Substitutions in an antibody Fv against a Bacillus KTSC domain-containing protein

Target, the KTSC domain-containing protein: MKRDPVQSTAMKSVGYEVAKQIVEVEFPDGDVYQYYPVPENIYKEFITADSLGTFFNKHIKPHYECRRINK

Starting Fv, with heavy (HC) and light (LC) chains each numbered sequentially: VH: EVKLVESGGGLVKPGGSLKLSCAASGFTFNKDVLSWVRQTADKRLEWVASIDINTVTLYSGSVKGRFTISRDIARNILYLQMSSLRSEDTAMYYCARAILRGFYMEYWGQGTLVTVSA VL: DVVVTQTPLSLPVSLGDQASISCRSSQSLLDTLGNNYLEWYLQKPGQSPKLLIYKGSNRASGVPDRFSGSGSGTDFTLKISRVEAEDLGVYYCFQDLQSPYTFGGGTKLEIK

Every structure and every effect on binding below came from computational prediction, not measurement.

1. The first step combined N to M at HC position 54, F to I at HC position 103 and Q to N at LC position 98. HC N54 had touched target D4 and hydrogen-bonded to the backbone of target V14, HC F103 had rested on target K44, and LC Q98 had grazed target E40. Predicted affinity decreased, and the starting design remained the parent. The variant had no reliable pose, so the contacts could not explain the drop.

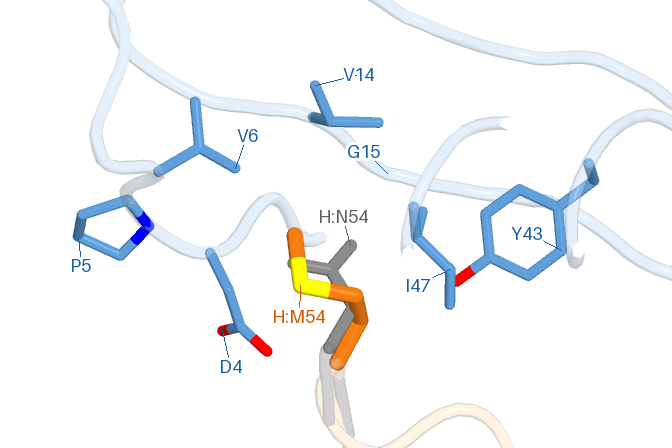
HC N to M at position 54 near target D4, V14 and I47, with the old side chain gray, the new one orange and target residues blue. Throughout, dashed lines are the polar contacts of just the one model drawn; only those that persist from model to model count as bonds in the text.

2. Next came T to L at HC position 57, R to N at HC position 101 and L to Y at LC position 33. HC T57 had brushed target V18, HC R101 had formed a salt bridge with target D50, and LC L33 had nestled among target I42, E45, F55 and H59. Predicted affinity was far lower, and the parent was kept. No dependable pose emerged. Losing the charge pair or crowding the leucine's largely hydrophobic site could each have contributed.

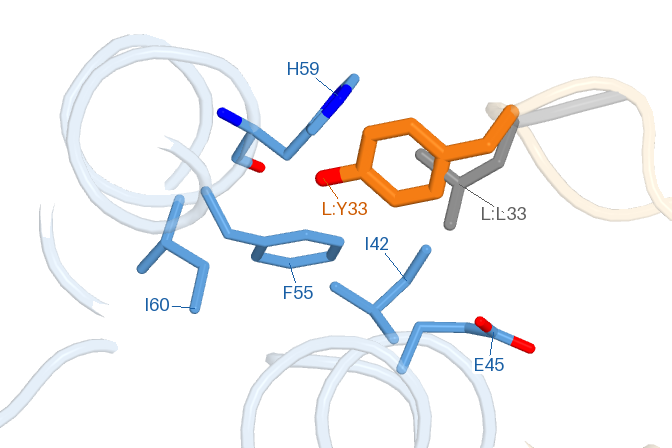
LC L to Y at position 33, overlaid on the parent's pose, with target I42, E45, F55 and H59.

3. This step paired I to F at HC position 53 with F to Y at HC position 103, whose original side chains lay against target I47 and K44, respectively. Predicted affinity increased, and both were carried forward. HC Y103 stayed on target K44, while HC F53 found no consistent partner. Elsewhere, HC K31 gained a hydrogen bond to the backbone of target A49, HC T55 bonded to target K2, and HC R101 met target T48. The benefit may have come from the loops settling differently.

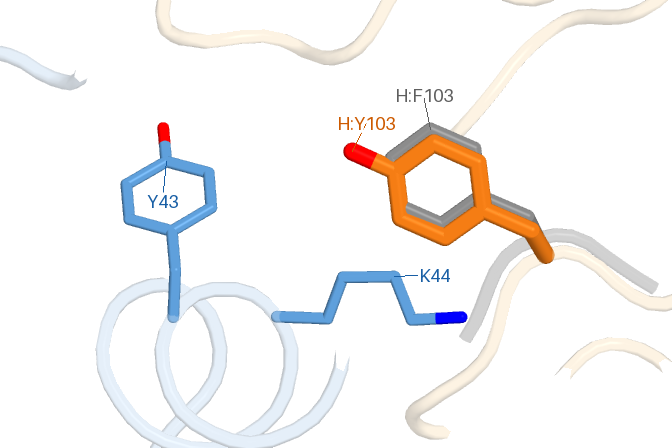
HC F to Y at position 103, beside target Y43 and K44.

4. L to F at LC position 97 replaced a leucine that leaned on target N41. The substitution was expected to reduce affinity and was dropped. The phenylalanine touched the same residue, and HC R101 even gained a salt bridge with target E45, so the contacts offered no clear explanation. A rigid ring may have fitted less comfortably there.

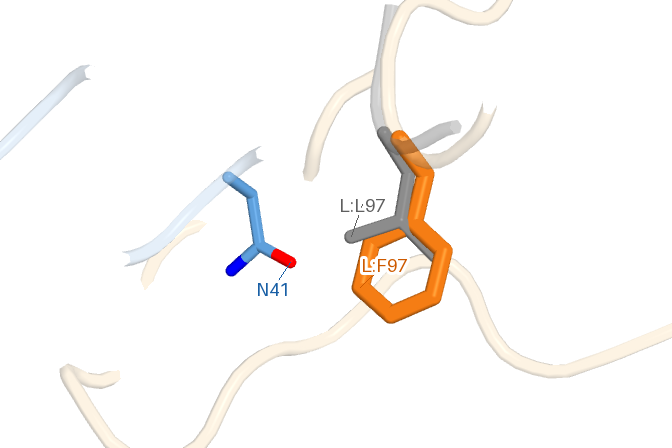
LC L to F at position 97, beside target N41.

5. T to K at HC position 55 was tried with Q to H at LC position 98. The threonine had hydrogen-bonded to target K2 and D4, whereas the glutamine made only glancing contact with target E40. Predicted affinity fell sharply, leaving the parent in place. The complex could not be modelled with confidence. A long, positive side chain beside target K2 may have been a poor replacement for a compact hydroxyl, though the histidine could also have mattered.

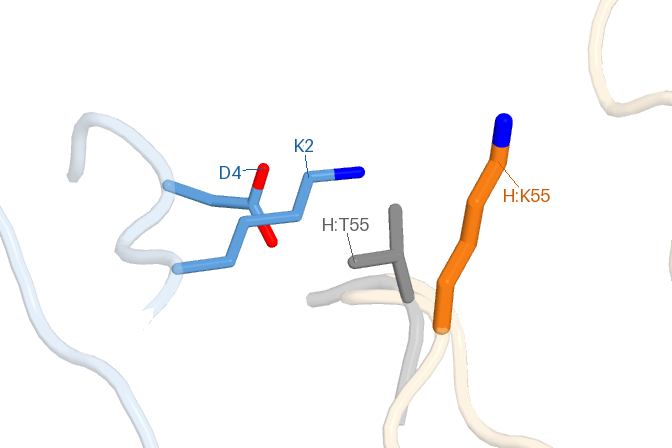
HC T to K at position 55, with target K2 and D4.

6. The sole substitution was N to L at HC position 54, in CDR-H2. The asparagine had contacted target D4 and I47 and hydrogen-bonded to target Y43 and the V14 backbone. Predicted affinity was higher, making this the new parent. Leucine gave up those bonds but lay against target D4, V6 and I47, and HC D52 also reached I47. Covering the nonpolar valine and isoleucine was probably worth more than the amide's hydrogen bonds.

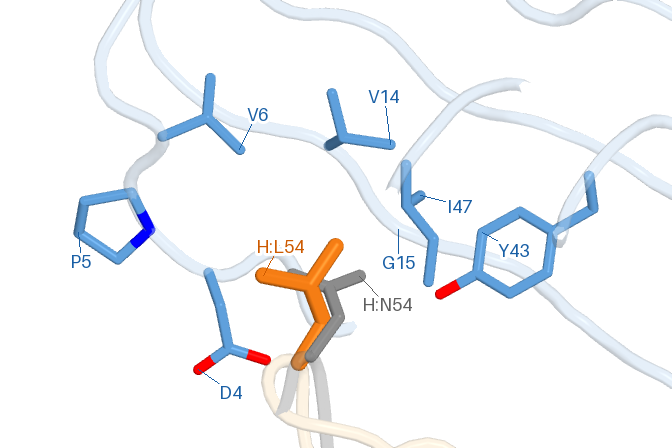
HC N to L at position 54, among target D4, V6, V14, Y43 and I47.

7. L to D at HC position 54 exchanged the leucine touching target D4, V6 and I47 for a carboxylate. A large decrease in predicted affinity followed, and leucine stayed. Without a trustworthy pose, the reason could only be inferred: aspartate would have put a charge against nonpolar side chains and close to the negative target D4.

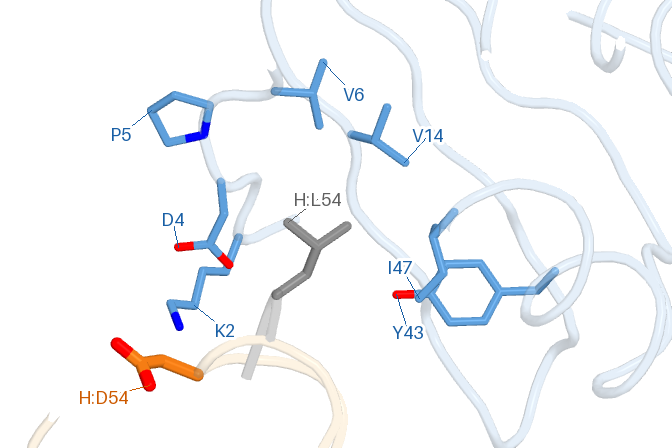
HC L to D at position 54, overlaid on the parent's pose, with target D4, V6 and I47.

8. R to K at HC position 101 altered a CDR-H3 residue that, in this parent, rested on target T48. Predicted affinity was essentially unchanged, so arginine was retained. Lysine made the same contact, suggesting that either long, basic side chain could serve.

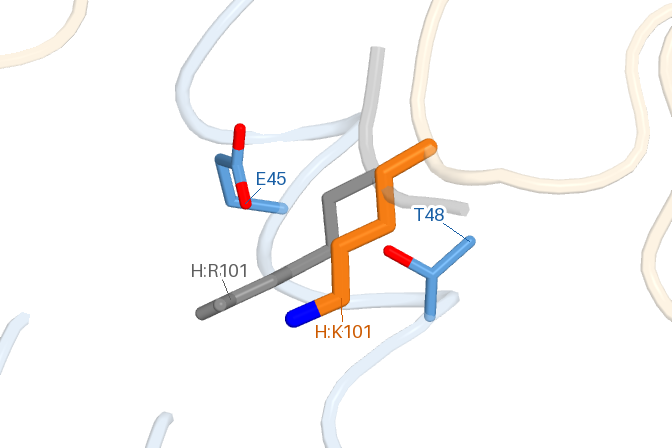
HC R to K at position 101, near target E45 and T48.

9. With L to R at HC position 54, a positive charge replaced the leucine beside target D4, V6 and I47. This was expected to reduce affinity greatly and was not kept. Arginine formed a salt bridge with target D4, bonded to the D4 and V14 backbones and still touched I47. However, it no longer covered target V6, HC D52 lost its bond to target Y43, and HC V56 came off target Y16. The site apparently suited a nonpolar side chain better than either charge, even one with a partner available.

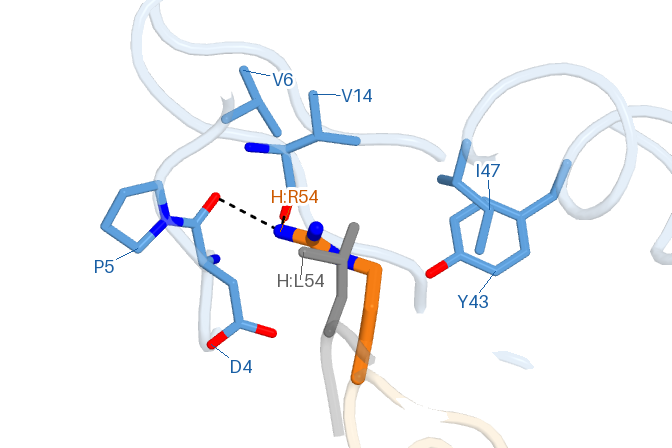
HC L to R at position 54, among target D4, V6, V14, Y43 and I47.

10. L to V at HC position 58 shortened a side chain that sat against target V18. Predicted affinity hardly moved, and the parent stood. Valine still reached target V18, so the smaller hydrophobic group seemed sufficient.

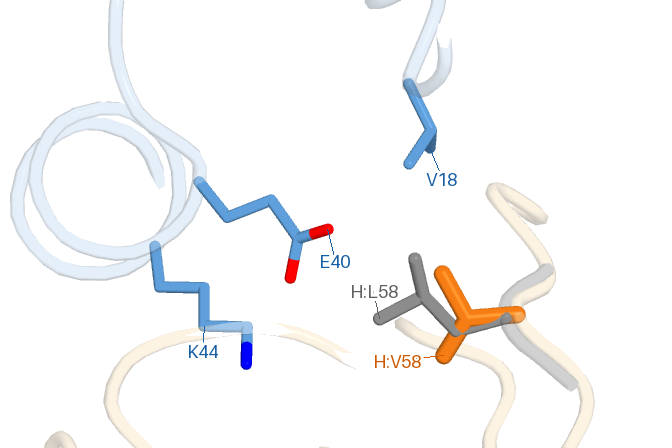
HC L to V at position 58, with target V18, E40 and K44.

11. This step joined T to W at HC position 55 with K to G at LC position 55. The threonine had hydrogen-bonded to target K2 and D4, and the lysine had paired with the charge of target E45. Predicted affinity was much lower, and neither was adopted. No convincing pose was found. As in step 5, losing the small polar threonine was a plausible cause, but removing the salt bridge could have contributed too.

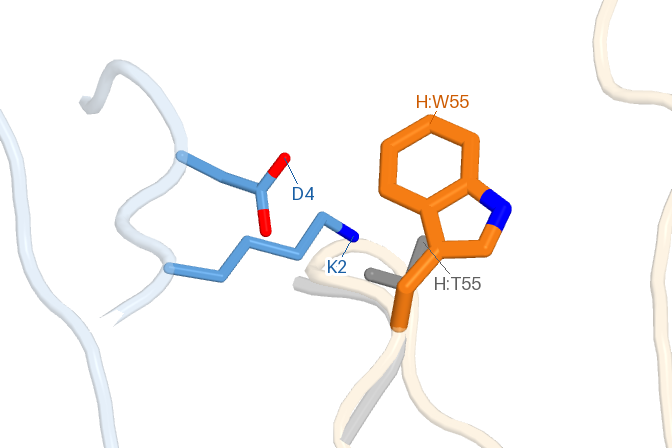
HC T to W at position 55, overlaid on the parent's pose, with target K2 and D4.

12. D to N at LC position 31 neutralized a CDR-L1 residue that hydrogen-bonded to target N41. The change was expected to enhance affinity and entered the parent. Asparagine kept that bond and added another to target E45. LC N35 and Y37 also gained contacts with target E45, and LC Q98 bonded to target E40, although LC K55 lost its salt bridge to E45. The likely advantage was that an amide could donate a hydrogen bond to a glutamate that aspartate would repel.

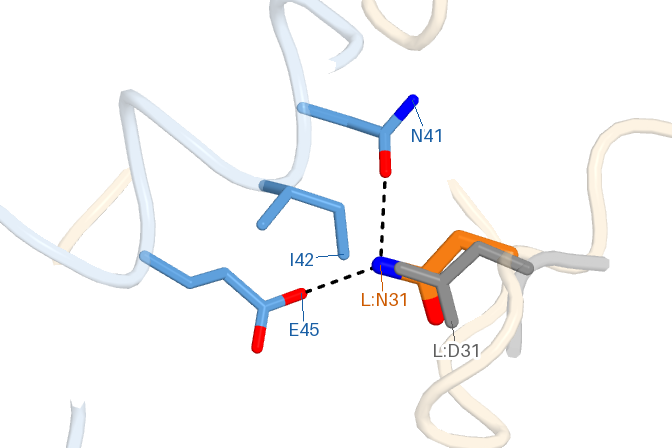
LC D to N at position 31, with target N41, I42 and E45.

13. The substitutions were D to I at HC position 52, D to N at LC position 96 and Q to E at LC position 98. HC D52 had bonded to target Y43 and touched I47, LC D96 had bonded through its backbone to target K44, and LC Q98 had bonded to target E40. Predicted affinity rose, and all three were carried forward. HC I52 lay against target K44, and LC N96 kept the backbone bond. LC E98 bonded to the target's E40 and N41 backbone and the N41 side chain, despite the nearby negative charge of E40. HC F53 and T55 gained contacts with target D4, while HC L54 lost its packing on D4 and V6 and HC K31 released target A49. The new CDR-L3 bonds may have helped, but no substitution was tested alone.

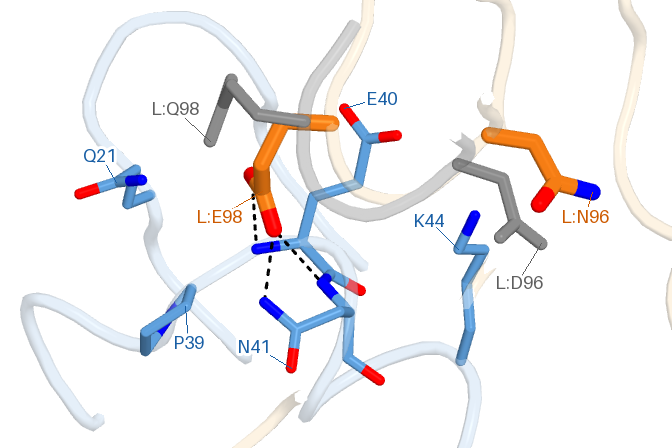
LC Q to E at position 98 and LC D to N at position 96, with target E40, N41 and K44.

14. V to F at HC position 33 came with N to K at LC position 35 and N to D at LC position 96. The valine had no consistent target contact, LC N35 had bonded to target E45, and LC N96 had made the backbone bond to target K44. Predicted affinity was higher, and the variant became the parent. HC F33 reached target K44, I47 and T48, LC K35 formed a salt bridge with target E45, and LC D96 preserved the backbone bond. HC Y103 lost contacts with target T48 and the K44 backbone, and LC N31 lost its bond to E45. Added nonpolar contact and the new charge pair probably outweighed those losses, though their shares were unknown.

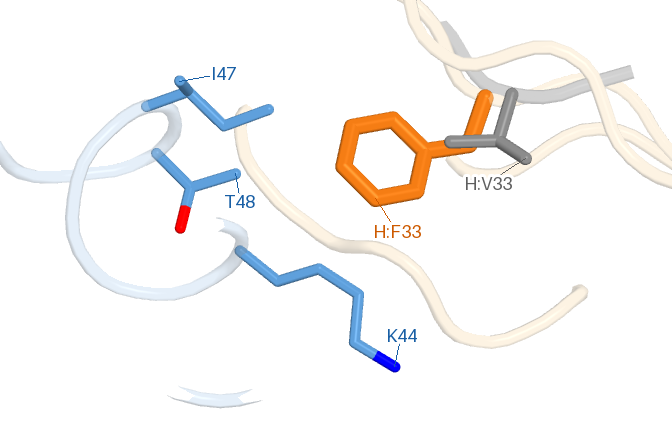
HC V to F at position 33, against target K44, I47 and T48.

15. F to Y at HC position 53 added a hydroxyl to a ring that now rested on target D4 and I47. Predicted affinity stayed about level, and phenylalanine was kept. Tyrosine preserved both contacts and bonded to the target I47 backbone, perhaps only repaying the cost of taking its hydroxyl out of water.

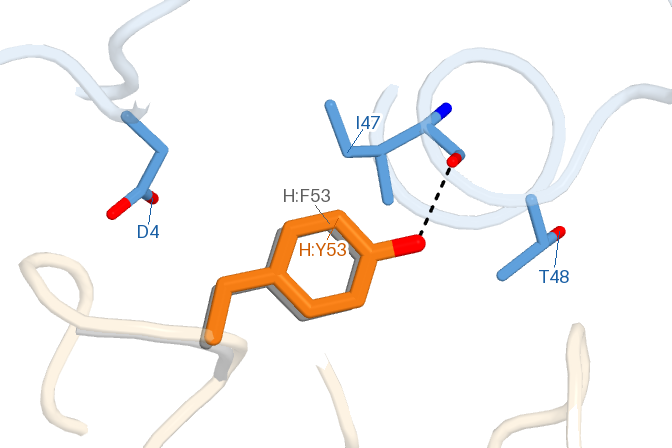
HC F to Y at position 53, with target D4, I47 and T48.

16. L to M at LC position 97 swapped the side chain lying on target N41. There was no appreciable change in predicted affinity, so leucine remained. Methionine made the same contact, and its flexibility may have let it fit where the ring in step 4 fared worse.

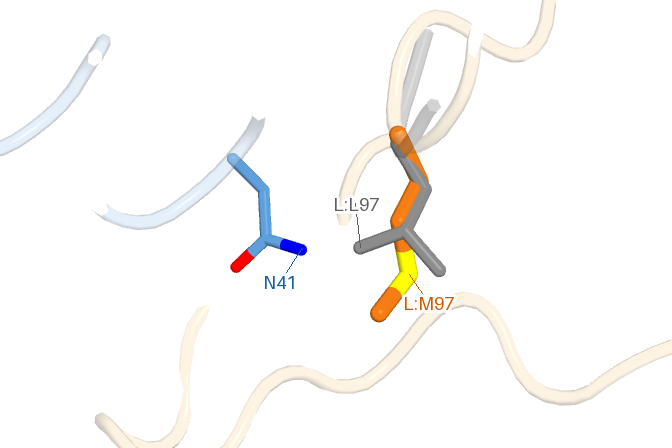
LC L to M at position 97, beside target N41.

17. This step combined F to K at HC position 33, N to D at LC position 31 and L to S at LC position 97. HC F33 had covered target K44, I47 and T48, LC N31 had bonded to target N41, and LC L97 had leaned on N41. Predicted affinity decreased steeply, and the parent was kept. HC K33 sat near the positive target K44, and LC D31 touched target N41 and I42 but lay near the negative E45. LC S97 bonded to target N41, while LC E98 lost a bond to it and HC L58 left target E40. Like-charge repulsion and the missing ring were likely causes, consistent with steps 12 and 14.

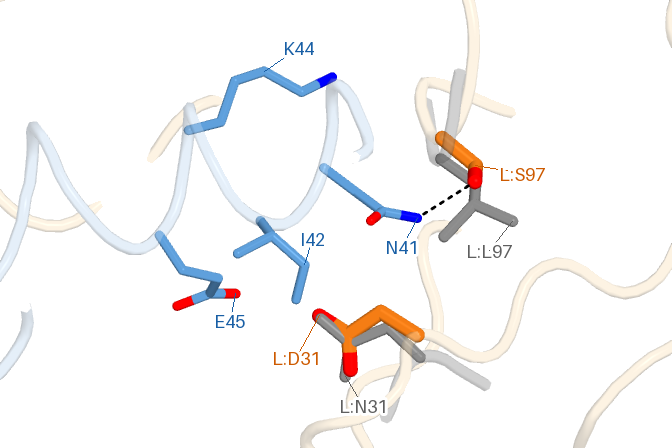
LC N to D at position 31 and LC L to S at position 97, with target N41, I42, K44 and E45.

18. K to I at HC position 31 changed a residue that only skimmed target Q7. Predicted affinity was much the same, and lysine stayed. Isoleucine made no lasting contact, suggesting that this position lay at the margin of the interface.

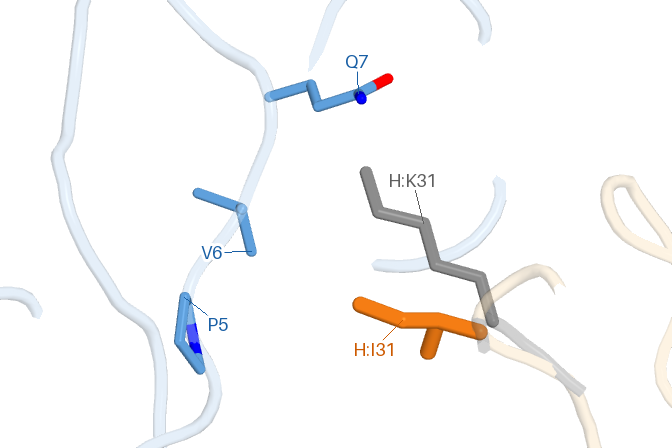
HC K to I at position 31, near target P5, V6 and Q7.

The best design was the one from step 14, with far higher predicted affinity than the start. Its HC carried V to F at position 33, D to I at 52, I to F at 53, N to L at 54 and F to Y at 103. Its LC carried D to N at position 31, N to K at 35 and Q to E at 98.

Final sequence: VH: EVKLVESGGGLVKPGGSLKLSCAASGFTFNKDFLSWVRQTADKRLEWVASIIFLTVTLYSGSVKGRFTISRDIARNILYLQMSSLRSEDTAMYYCARAILRGYYMEYWGQGTLVTVSA VL: DVVVTQTPLSLPVSLGDQASISCRSSQSLLNTLGKNYLEWYLQKPGQSPKLLIYKGSNRASGVPDRFSGSGSGTDFTLKISRVEAEDLGVYYCFQDLESPYTFGGGTKLEIK

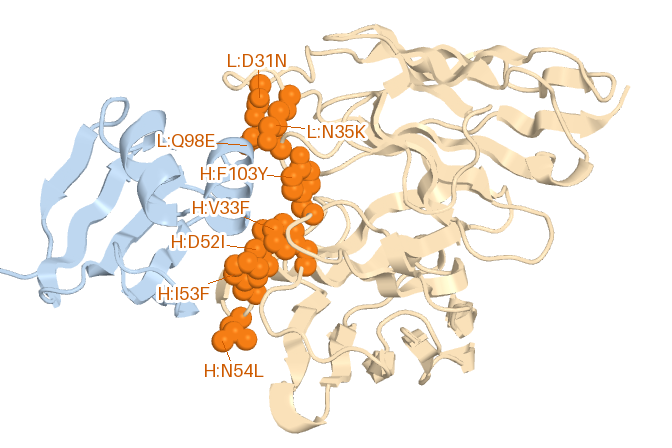
The whole final complex, with the target pale blue, the binder pale orange and side chains that differ from the start as orange spheres.

Overall, the predictions favored a binder that gripped the target helix from E40 to T48. On the HC, that meant nonpolar side chains at 33, 52 and 53 over target Y43, K44 and I47, and tyrosine at 103 beside K44 and E45. HC 54 did best with leucine, although its side-chain contacts shifted in later designs. The best design also kept a small hydroxyl at HC 55 beside target K2 and D4, aliphatic residues at HC 56 and 58 on target Y16 and V18, and a basic residue at HC 101 near target D50.

On the LC, the predictions favored a neutral amide at 31 and leucine or methionine at 97 against target N41, with leucine retained at 33 among target I42, F55 and H59. LC K35 and Y37 engaged target E45, while LC E98, S99 and Y101 and the backbone of LC 96 supplied hydrogen bonds to target E40, N41 and K44.

The clearest things to avoid were either charge at HC 54, aspartate at LC 31 and phenylalanine at LC 97. Lysine at HC 33, large residues at HC 55 and tyrosine at LC 33 also looked unfavorable, but were tried only in combinations. An extra hydrogen bond or salt bridge did not by itself ensure higher predicted affinity.